Substitutions in a nanobody designed against Variovorax glutathione peroxidase

Target sequence: MTDATERPPLPDRLSTDARSPFHLPTAFEHEIGIRFNGKERLDVEEYCISEGWIKVPAGKTVDRKGHPLLLKLKGAVEVYYR

Starting nanobody, numbered sequentially along the chain: QVQLQESGGGLVQAGGSLRLSCAASGRTDYVEIVGWFRQAPGKEREFVAAIRWDYGNTKYVDSVKGRFTISRDNSKNTVYLEMNSLKPEDTAVYYCGAARPSIAFEFREEIVVYWGQGTQVTVSS

Predicted structure:
């Protein structure tokens, strides 16, 4: 079989968090690009196309346990394999 | 925090090989992408290679493809850069860098949160 089925379609929502139901490990075996409001972003840790948001690190801001905090930014999301 | 310790640099003749190591310690669960940059005297630091810790996929700058191999050893929290067919143009200080998990696999300096101290690689003609 050709490898057309070896790269899963990029889902509507994808998370880097292995505990998330939106985590799809096979997608991360490939190069993924993301544009947010038409501009490339390199720091996206989760996205949702239909709801129109991305989650990115809040700089150096951490929660009470010292874990990095994420911001949800609303806007147009475009994802693709490189 | 995360500490990155490079080793394996040195002097080698053109056509030779070196293996760099980057040992990570501390709160390494906060980082996912690890890789190498290099800086020659008077030049900007440039991307060389990167690997996703959990997935093992890799990326290289065009000038090193086919000559350099990046790999990881999860049991030692260590990333390696195996450099073959070295050229004088590869002479630089090589820095290990680490970044947070991200969906995009584009390893640029702007997303690097931890840096090693650098190791010198010198390739004589």
């Amino acid at each position: 079989m050709t490898d057309a089925t070896e790269r899963p379609p990029l889902p509507d929502r994808l998370s880097t968090d292995a505990r998330s139901p939106f985590h799809l490990p096979t997608a991360f075996e490939h190069e993924i690009g993301i544009r947010f409001n038409g501009k490339e972003r390199l720091d996206v840790e989760e996205y949702c196309i239909s709801e129109g948001w991305i989650k990115v690190p809040a700089g150096k801001t951490v929660d009470r346990k010292g874990h990095p905090l994420l911001l949800k930014l609303k806007g147009a999301v475009e994802v693709y394999y490189r | 925090q995360v500490q990155l310790q490079e080793s394996g640099g040195g002097l080698v003749q053109a056509g030779g090989s070196l293996r760099l190591s980057c040992a990570a310690s501390g709160r390494t669960d906060y980082v996912e992408i690890v890789g190498w940059f290099r800086q020659a005297p008077g030049k900007e630091r440039e991307f060389v290679a990167a690997i996703r810790w959990d997935y093992g996929n890799t990326k290289y700058v065009d000038s090193v493809k086919g000559r350099f191999t990046i790999s990881r050893d999860n049991s030692k929290n260590t990333v390696y850069l195996e450099m073959n067919s070295l050229k004088p143009e590869d002479t630089a200080v090589y820095y290990c860098g680490a970044a947070r998990p991200s969906i995009a696999f584009e390893f640029r300096e702007e997303i690097v949160v931890y840096w090693g101290q650098g190791t010198q690689v010198t390739v004589s003609s």

All structures and binding effects reported here are computed, and none is measured.

1. The p.Ile103Tyr + p.Glu106Phe mutant is predicted to lose much of the starting affinity. In the baseline, CDR3 residue Ile103 nestles among target Leu14, Phe28, Ile32, Ile34, Val44 and Tyr47, while Glu106 lies against target Leu42. The mutant cannot be reliably positioned, perhaps because tyrosine overfills this hydrophobic pocket.

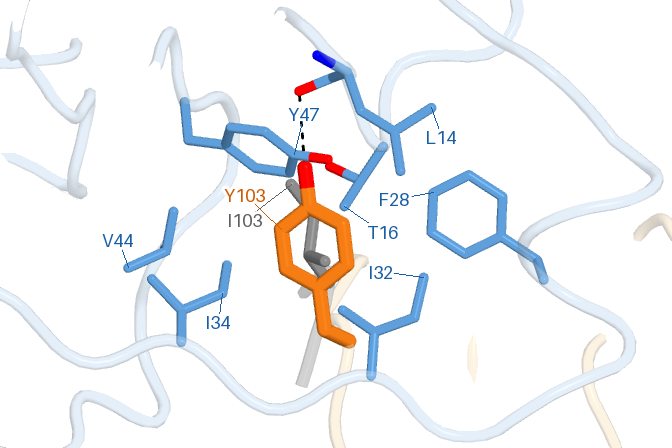
The p.Ile103Tyr substitution beside target Phe28, Ile32, Val44 and Tyr47, with the old side chain gray, the new one orange and target residues blue. Dashes in these pictures mark polar contacts in a single prediction; the discussion ignores those that don't recur across predictions.

2. For p.Tyr55Asp + p.Arg100Leu, the predicted verdict is a greatly impaired binder. Tyr55 in CDR2 normally hydrogen-bonds to target His23 and covers Pro25 and Phe28, while Arg100 in CDR3 forms a salt bridge with target Glu45. Aspartate lacks the ring and leucine the charge, and no dependable binding mode emerges.

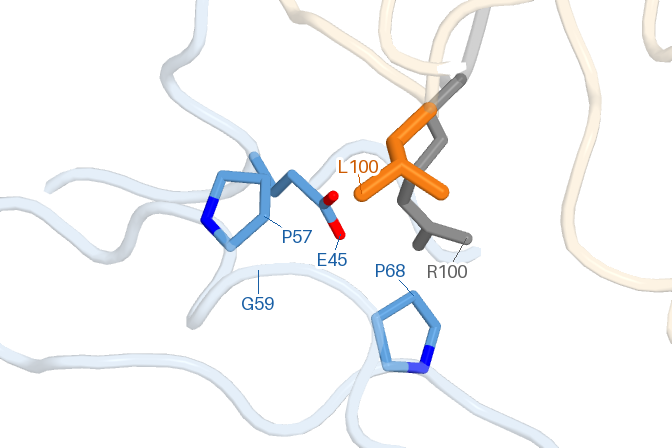
The p.Arg100Leu substitution with target Glu45, Pro57 and Pro68.

3. The computed effect of p.Arg100Trp + p.Ala104Ser is a large boost in binding. Trp100 gives up the salt bridge but spreads across target Pro57, Lys60, Val62 and Pro68, a surface plausibly suited to a broad ring. Ser104 trades packing on target Leu42 for a hydrogen bond to the Ile32 backbone, and binder Arg27 and Asp29 gain hydrogen bonds. Credit cannot be divided, and both substitutions enter the baseline.

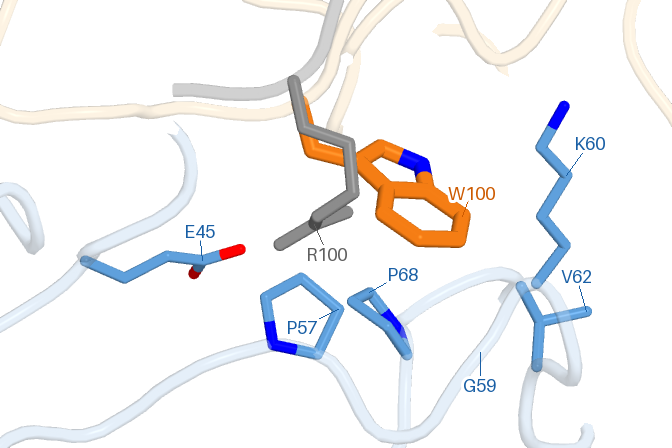
The p.Arg100Trp substitution with target Pro57, Lys60, Val62 and Pro68.

4. The p.Arg52Lys + p.Asn57Ser + p.Glu110Pro mutant loses substantial predicted affinity. In CDR2, Lys52 only grazes target Phe28, and Ser57 drops the hydrogen bond to that residue's backbone, possibly because both are shorter. Pro110 leaves target Leu42 and may also constrain CDR3.

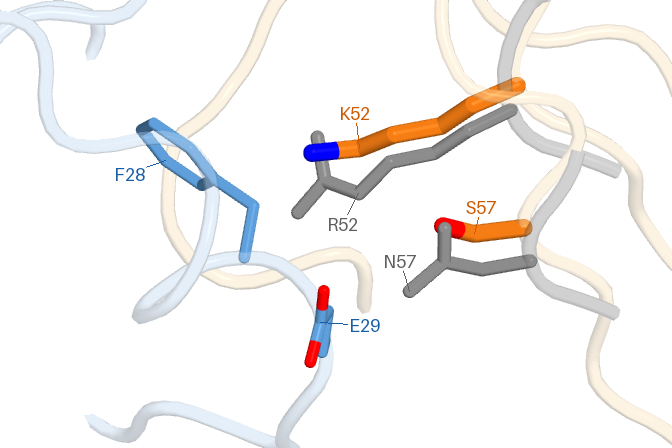
The p.Asn57Ser and p.Arg52Lys substitutions with target Phe28 and Glu29.

5. With p.Tyr55Phe + p.Pro101Leu + p.Arg108Tyr, the modelled binder is severely impaired. Phe55 preserves the ring packing but has no hydroxyl for target His23. Leu101 still meets target Thr16, whereas Tyr108 abandons both Leu42 and the salt bridge to Glu40 on the target. The lost polar bonds may account for the decline.

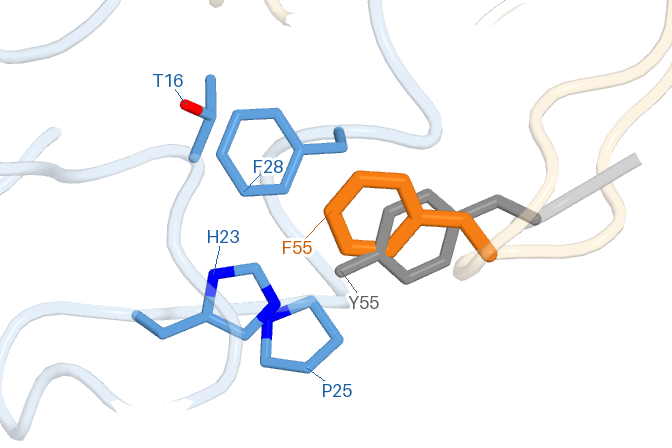
The p.Tyr55Phe substitution with target His23, Pro25 and Phe28.

6. Together, p.Ser104Val + p.Tyr114Phe leave predicted binding about as it was. Val104 replaces serine's hydrogen bond with packing on target Gly33, Ile34 and Leu42, apparently an even exchange. Phe114 loses only a glancing contact with target Val62. The baseline is retained.

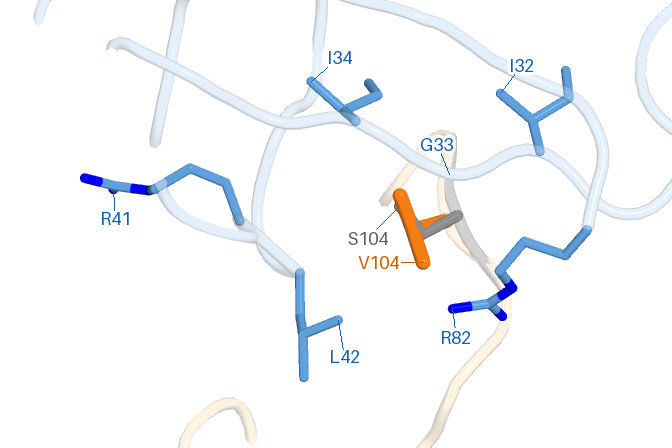
The p.Ser104Val substitution with target Ile32, Gly33, Ile34 and Leu42.

7. The p.Tyr30Asn + p.Trp100Glu mutant is expected to lose a great deal of affinity. Asn30 in CDR1 bonds to the target's Gly66 backbone but surrenders tyrosine's hydrogen bond to Glu45. Glu100 keeps only target Pro68 from tryptophan's footprint and brings a negative charge near target Glu45, which probably repels it.

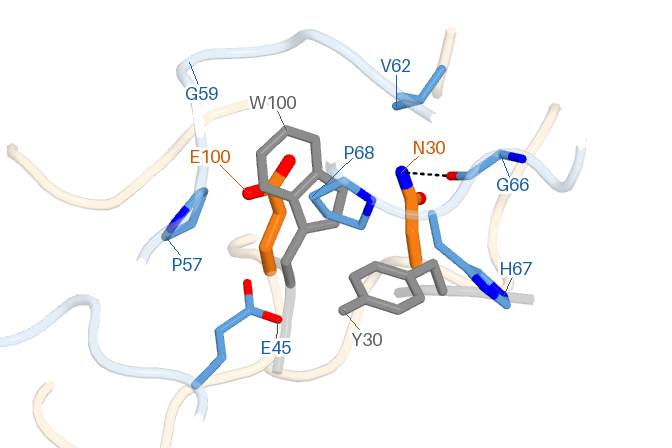
The p.Trp100Glu and p.Tyr30Asn substitutions with target Glu45, Gly66 and Pro68.

8. For p.Asn57Arg + p.Val113Tyr, the prediction is an impaired binder. Arg57 moves the backbone hydrogen bond from target Phe28 to Glu29 and pairs with Glu31, while Tyr113 leans on target Lys60. These gains may be outweighed in CDR1, where Asp29 and Tyr30 lose their bonds to target His67 and Glu45.

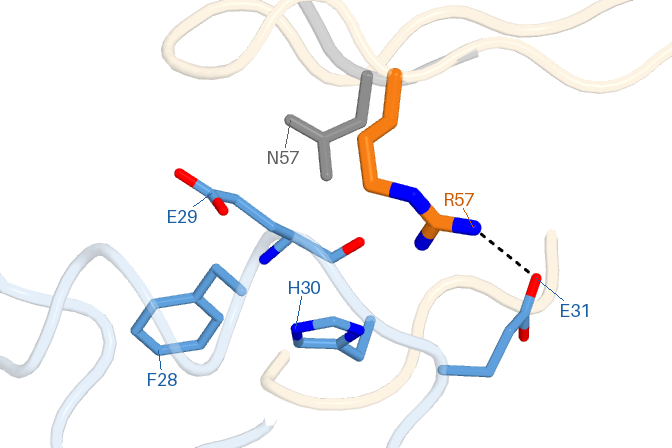
The p.Asn57Arg substitution with target Phe28, Glu29 and Glu31.

9. Modelled binding is essentially unchanged by p.Arg27Lys + p.Asp29Leu. These CDR1 positions lose their hydrogen bonds to the target's Arg64 backbone and His67. Binder Thr28 gains one to the target's Lys65 backbone, which may compensate. The baseline stands.

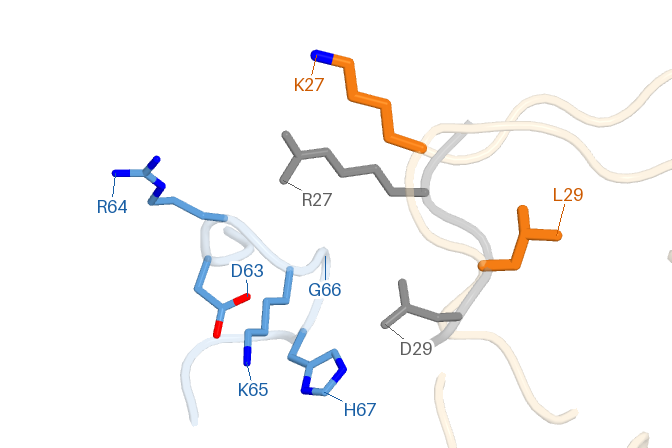
The p.Arg27Lys and p.Asp29Leu substitutions with target Arg64, Lys65 and His67.

10. The p.Trp100Phe + p.Ser104Tyr + p.Val113Leu mutant loses heavily in predicted affinity. Phe100 meets the same target residues as tryptophan, Tyr104 reaches target Arg82, and Leu113 rests on target Lys60. These contacts hardly explain the result, although serine's bond to the target's Ile32 backbone disappears, along with hydrogen bonds from binder Asp29 and Tyr30.

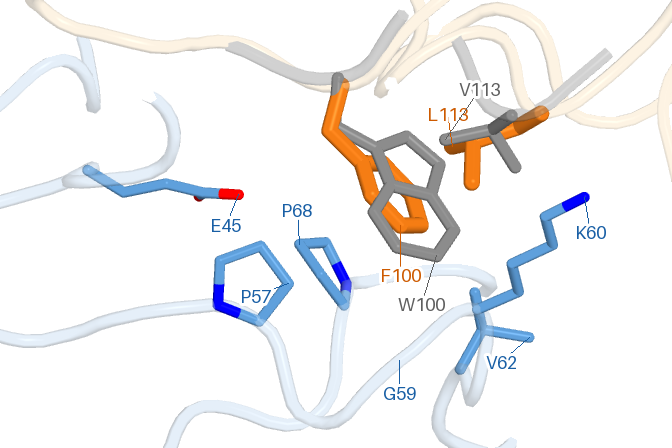
The p.Trp100Phe and p.Val113Leu substitutions with target Pro57, Lys60, Val62 and Pro68.

11. For p.Glu106Ile + p.Arg108Tyr, the computed verdict is a weaker binder. Ile106 shifts from target Leu42 to Arg82. Tyr108 stays on target Leu42 but, being neutral, cannot replace the salt bridge to Glu40, a likely cost.

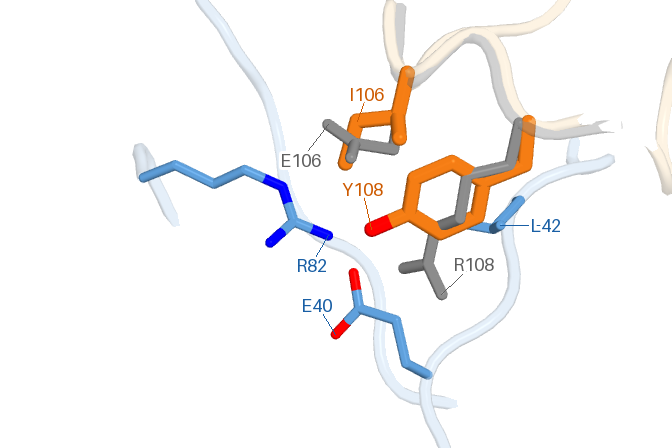
The p.Glu106Ile and p.Arg108Tyr substitutions with target Glu40, Leu42 and Arg82.

12. The combination p.Ser102Arg + p.Ile103Val + p.Tyr114His reduces predicted binding. Arg102 adds a hydrogen bond to the target's Leu42 backbone, and His114 makes no lasting contact. Val103 keeps its backbone bond to target Val44 but no longer reaches Leu14, Thr16, Glu45 or Glu46, suggesting an underfilled pocket.

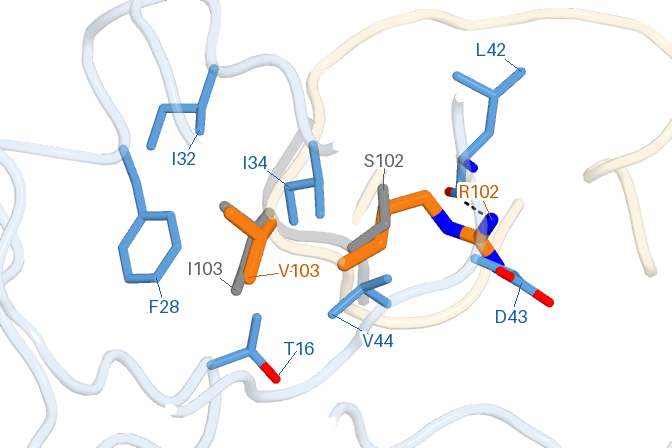
The p.Ile103Val and p.Ser102Arg substitutions with target Phe28, Ile32, Leu42 and Val44.

13. The p.Trp53Arg + p.Phe107Leu + p.Ile111Val mutant gains predicted affinity. Positions 53 in CDR2 and 107 in CDR3 have no persistent target contact before or after, and Val111 meets target Leu42 as isoleucine did. Binder Trp100 extends to target Gly59, but other contacts lapse, leaving the gain unexplained. All three substitutions join the baseline.

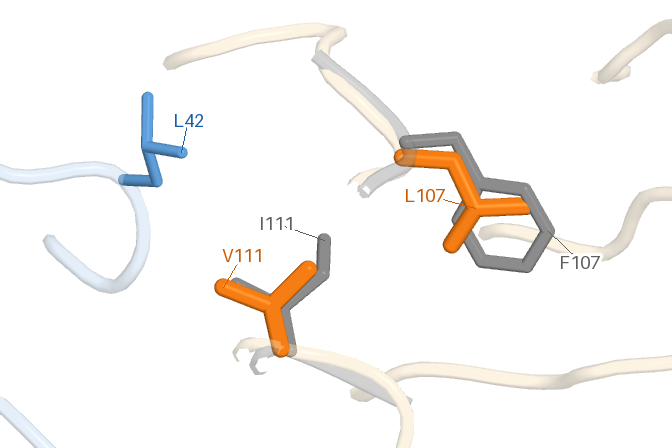
The p.Ile111Val and p.Phe107Leu substitutions with target Leu42.

14. With p.Lys59Asn + p.Trp100Gln + p.Ser104Phe, the expected result is a much poorer binder. Asn59 in CDR2 forfeits the salt bridge to target Glu31, and Gln100 retains only target Pro68. Phe104 finds new packing, including target Glu40 and Arg82, but its bulk may disturb binder Ile103, which loses packing on target Val44.

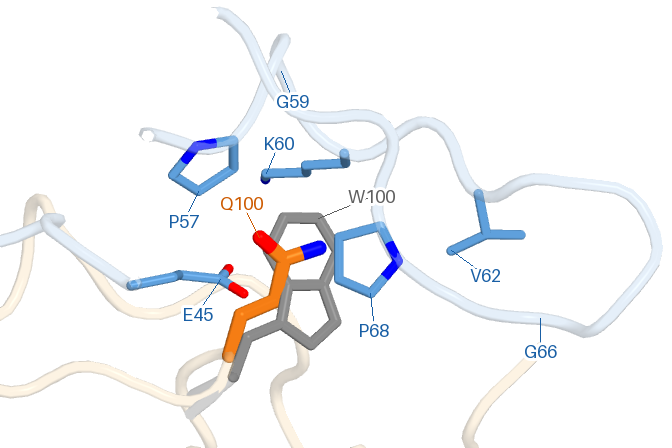
The p.Trp100Gln substitution with target Pro57, Lys60, Val62 and Pro68.

15. The modelled effect of p.Arg27Phe + p.Arg108Asp + p.Glu110Phe is reduced binding. Phe27 keeps target Lys65 but loses the bond to the Arg64 backbone, and Phe110 leaves target Leu42. Asp108 reverses the charge that paired with target Glu40 and only brushes Leu42, plausibly contributing to the loss.

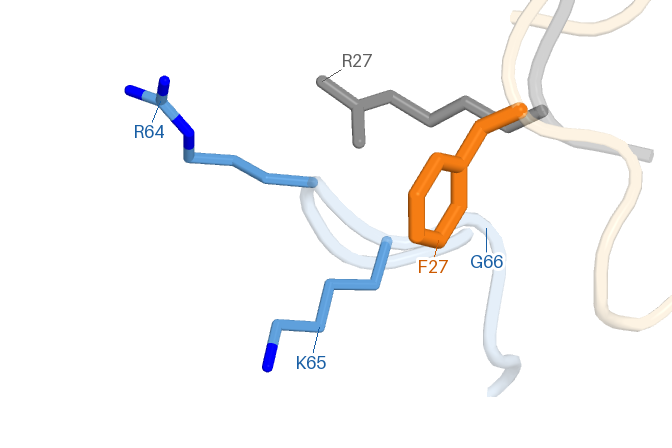
The p.Arg27Phe substitution with target Arg64, Lys65 and Gly66.

16. The p.Trp100Tyr + p.Ser102Thr mutant loses predicted affinity. Tyr100 holds target Pro57 and Pro68 but releases Gly59, Lys60 and Val62, so the smaller ring appears to cover this surface less well. Thr102 rests on target Asp43 in place of serine's hydrogen bond to the Leu42 backbone.

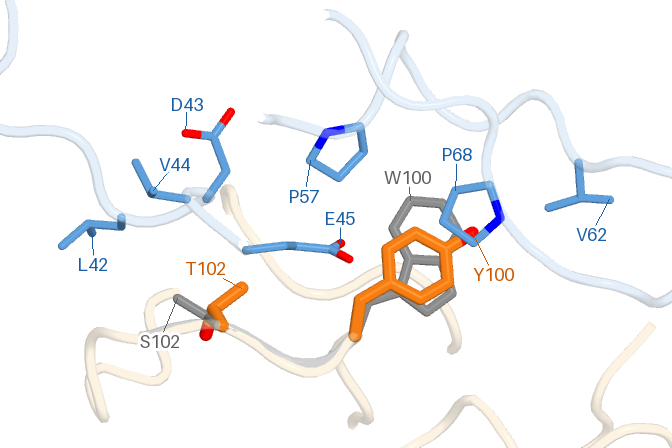
The p.Trp100Tyr and p.Ser102Thr substitutions with target Leu42, Asp43, Pro57 and Pro68.

17. For p.Ile33Arg + p.Ser104Ala, the predicted verdict is an improved binder. Arg33 in CDR1 hydrogen-bonds to the target's Leu42 backbone, where isoleucine made no stable contact. Ala104 gives up the bond to target Ile32 and returns to Leu42. The new bond may outweigh that loss and the approach of binder Glu106 to the like-charged target Glu40. Both substitutions are adopted.

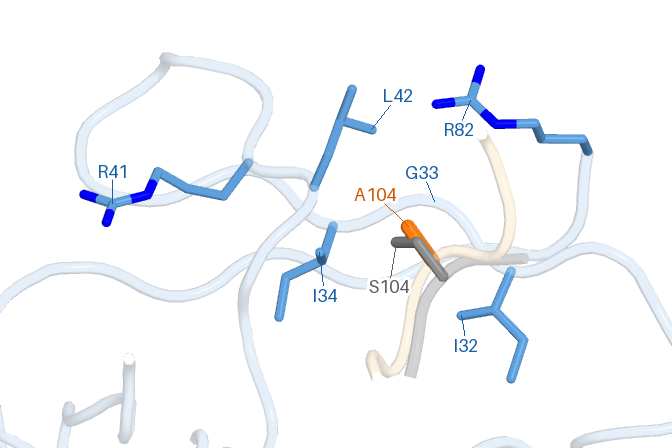
The p.Ser104Ala substitution with target Ile32, Ile34 and Leu42.

The best design overall carries p.Ile33Arg + p.Trp53Arg + p.Arg100Trp + p.Phe107Leu + p.Ile111Val. It is predicted to bind far better than the start, through a confidently modelled interface.

Final sequence: QVQLQESGGGLVQAGGSLRLSCAASGRTDYVERVGWFRQAPGKEREFVAAIRRDYGNTKYVDSVKGRFTISRDNSKNTVYLEMNSLKPEDTAVYYCGAAWPSIAFELREEVVVYWGQGTQVTVSS

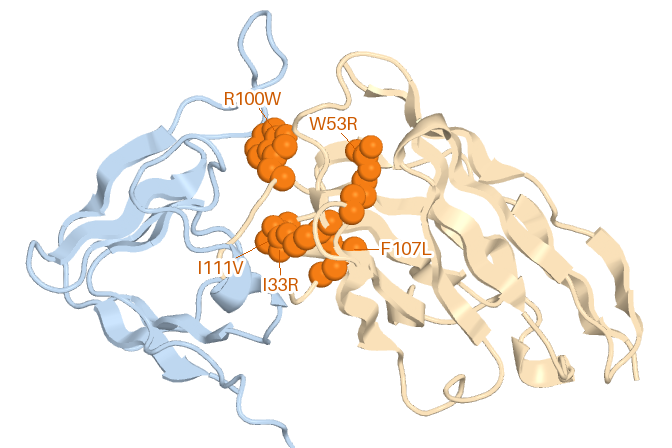
The final complex, with the target pale blue, the binder pale orange and side chains differing from the start as orange spheres.

Because substitutions were made in groups, preferences at individual positions are inferences. The predictions favor a CDR3 with isoleucine at 103, filling the target's hydrophobic pocket around Phe28, Ile32 and Tyr47, and tryptophan at 100, spanning target Pro57, Lys60, Val62 and Pro68. They also favor a small residue at binder position 104 and a positive Arg108 opposite target Glu40.

Around this core, the favored binder has Tyr30 and Tyr55 to bond with target Glu45 and His23, Arg33 and Asn57 to bond with the target backbone, and Lys59 to pair with target Glu31. Binder positions 27, 29 and 114 appear more tolerant. The predictions argue against resizing residue 103, replacing Trp100 with anything smaller or acidic, placing an aromatic ring at 104, or removing the positive charge at 108.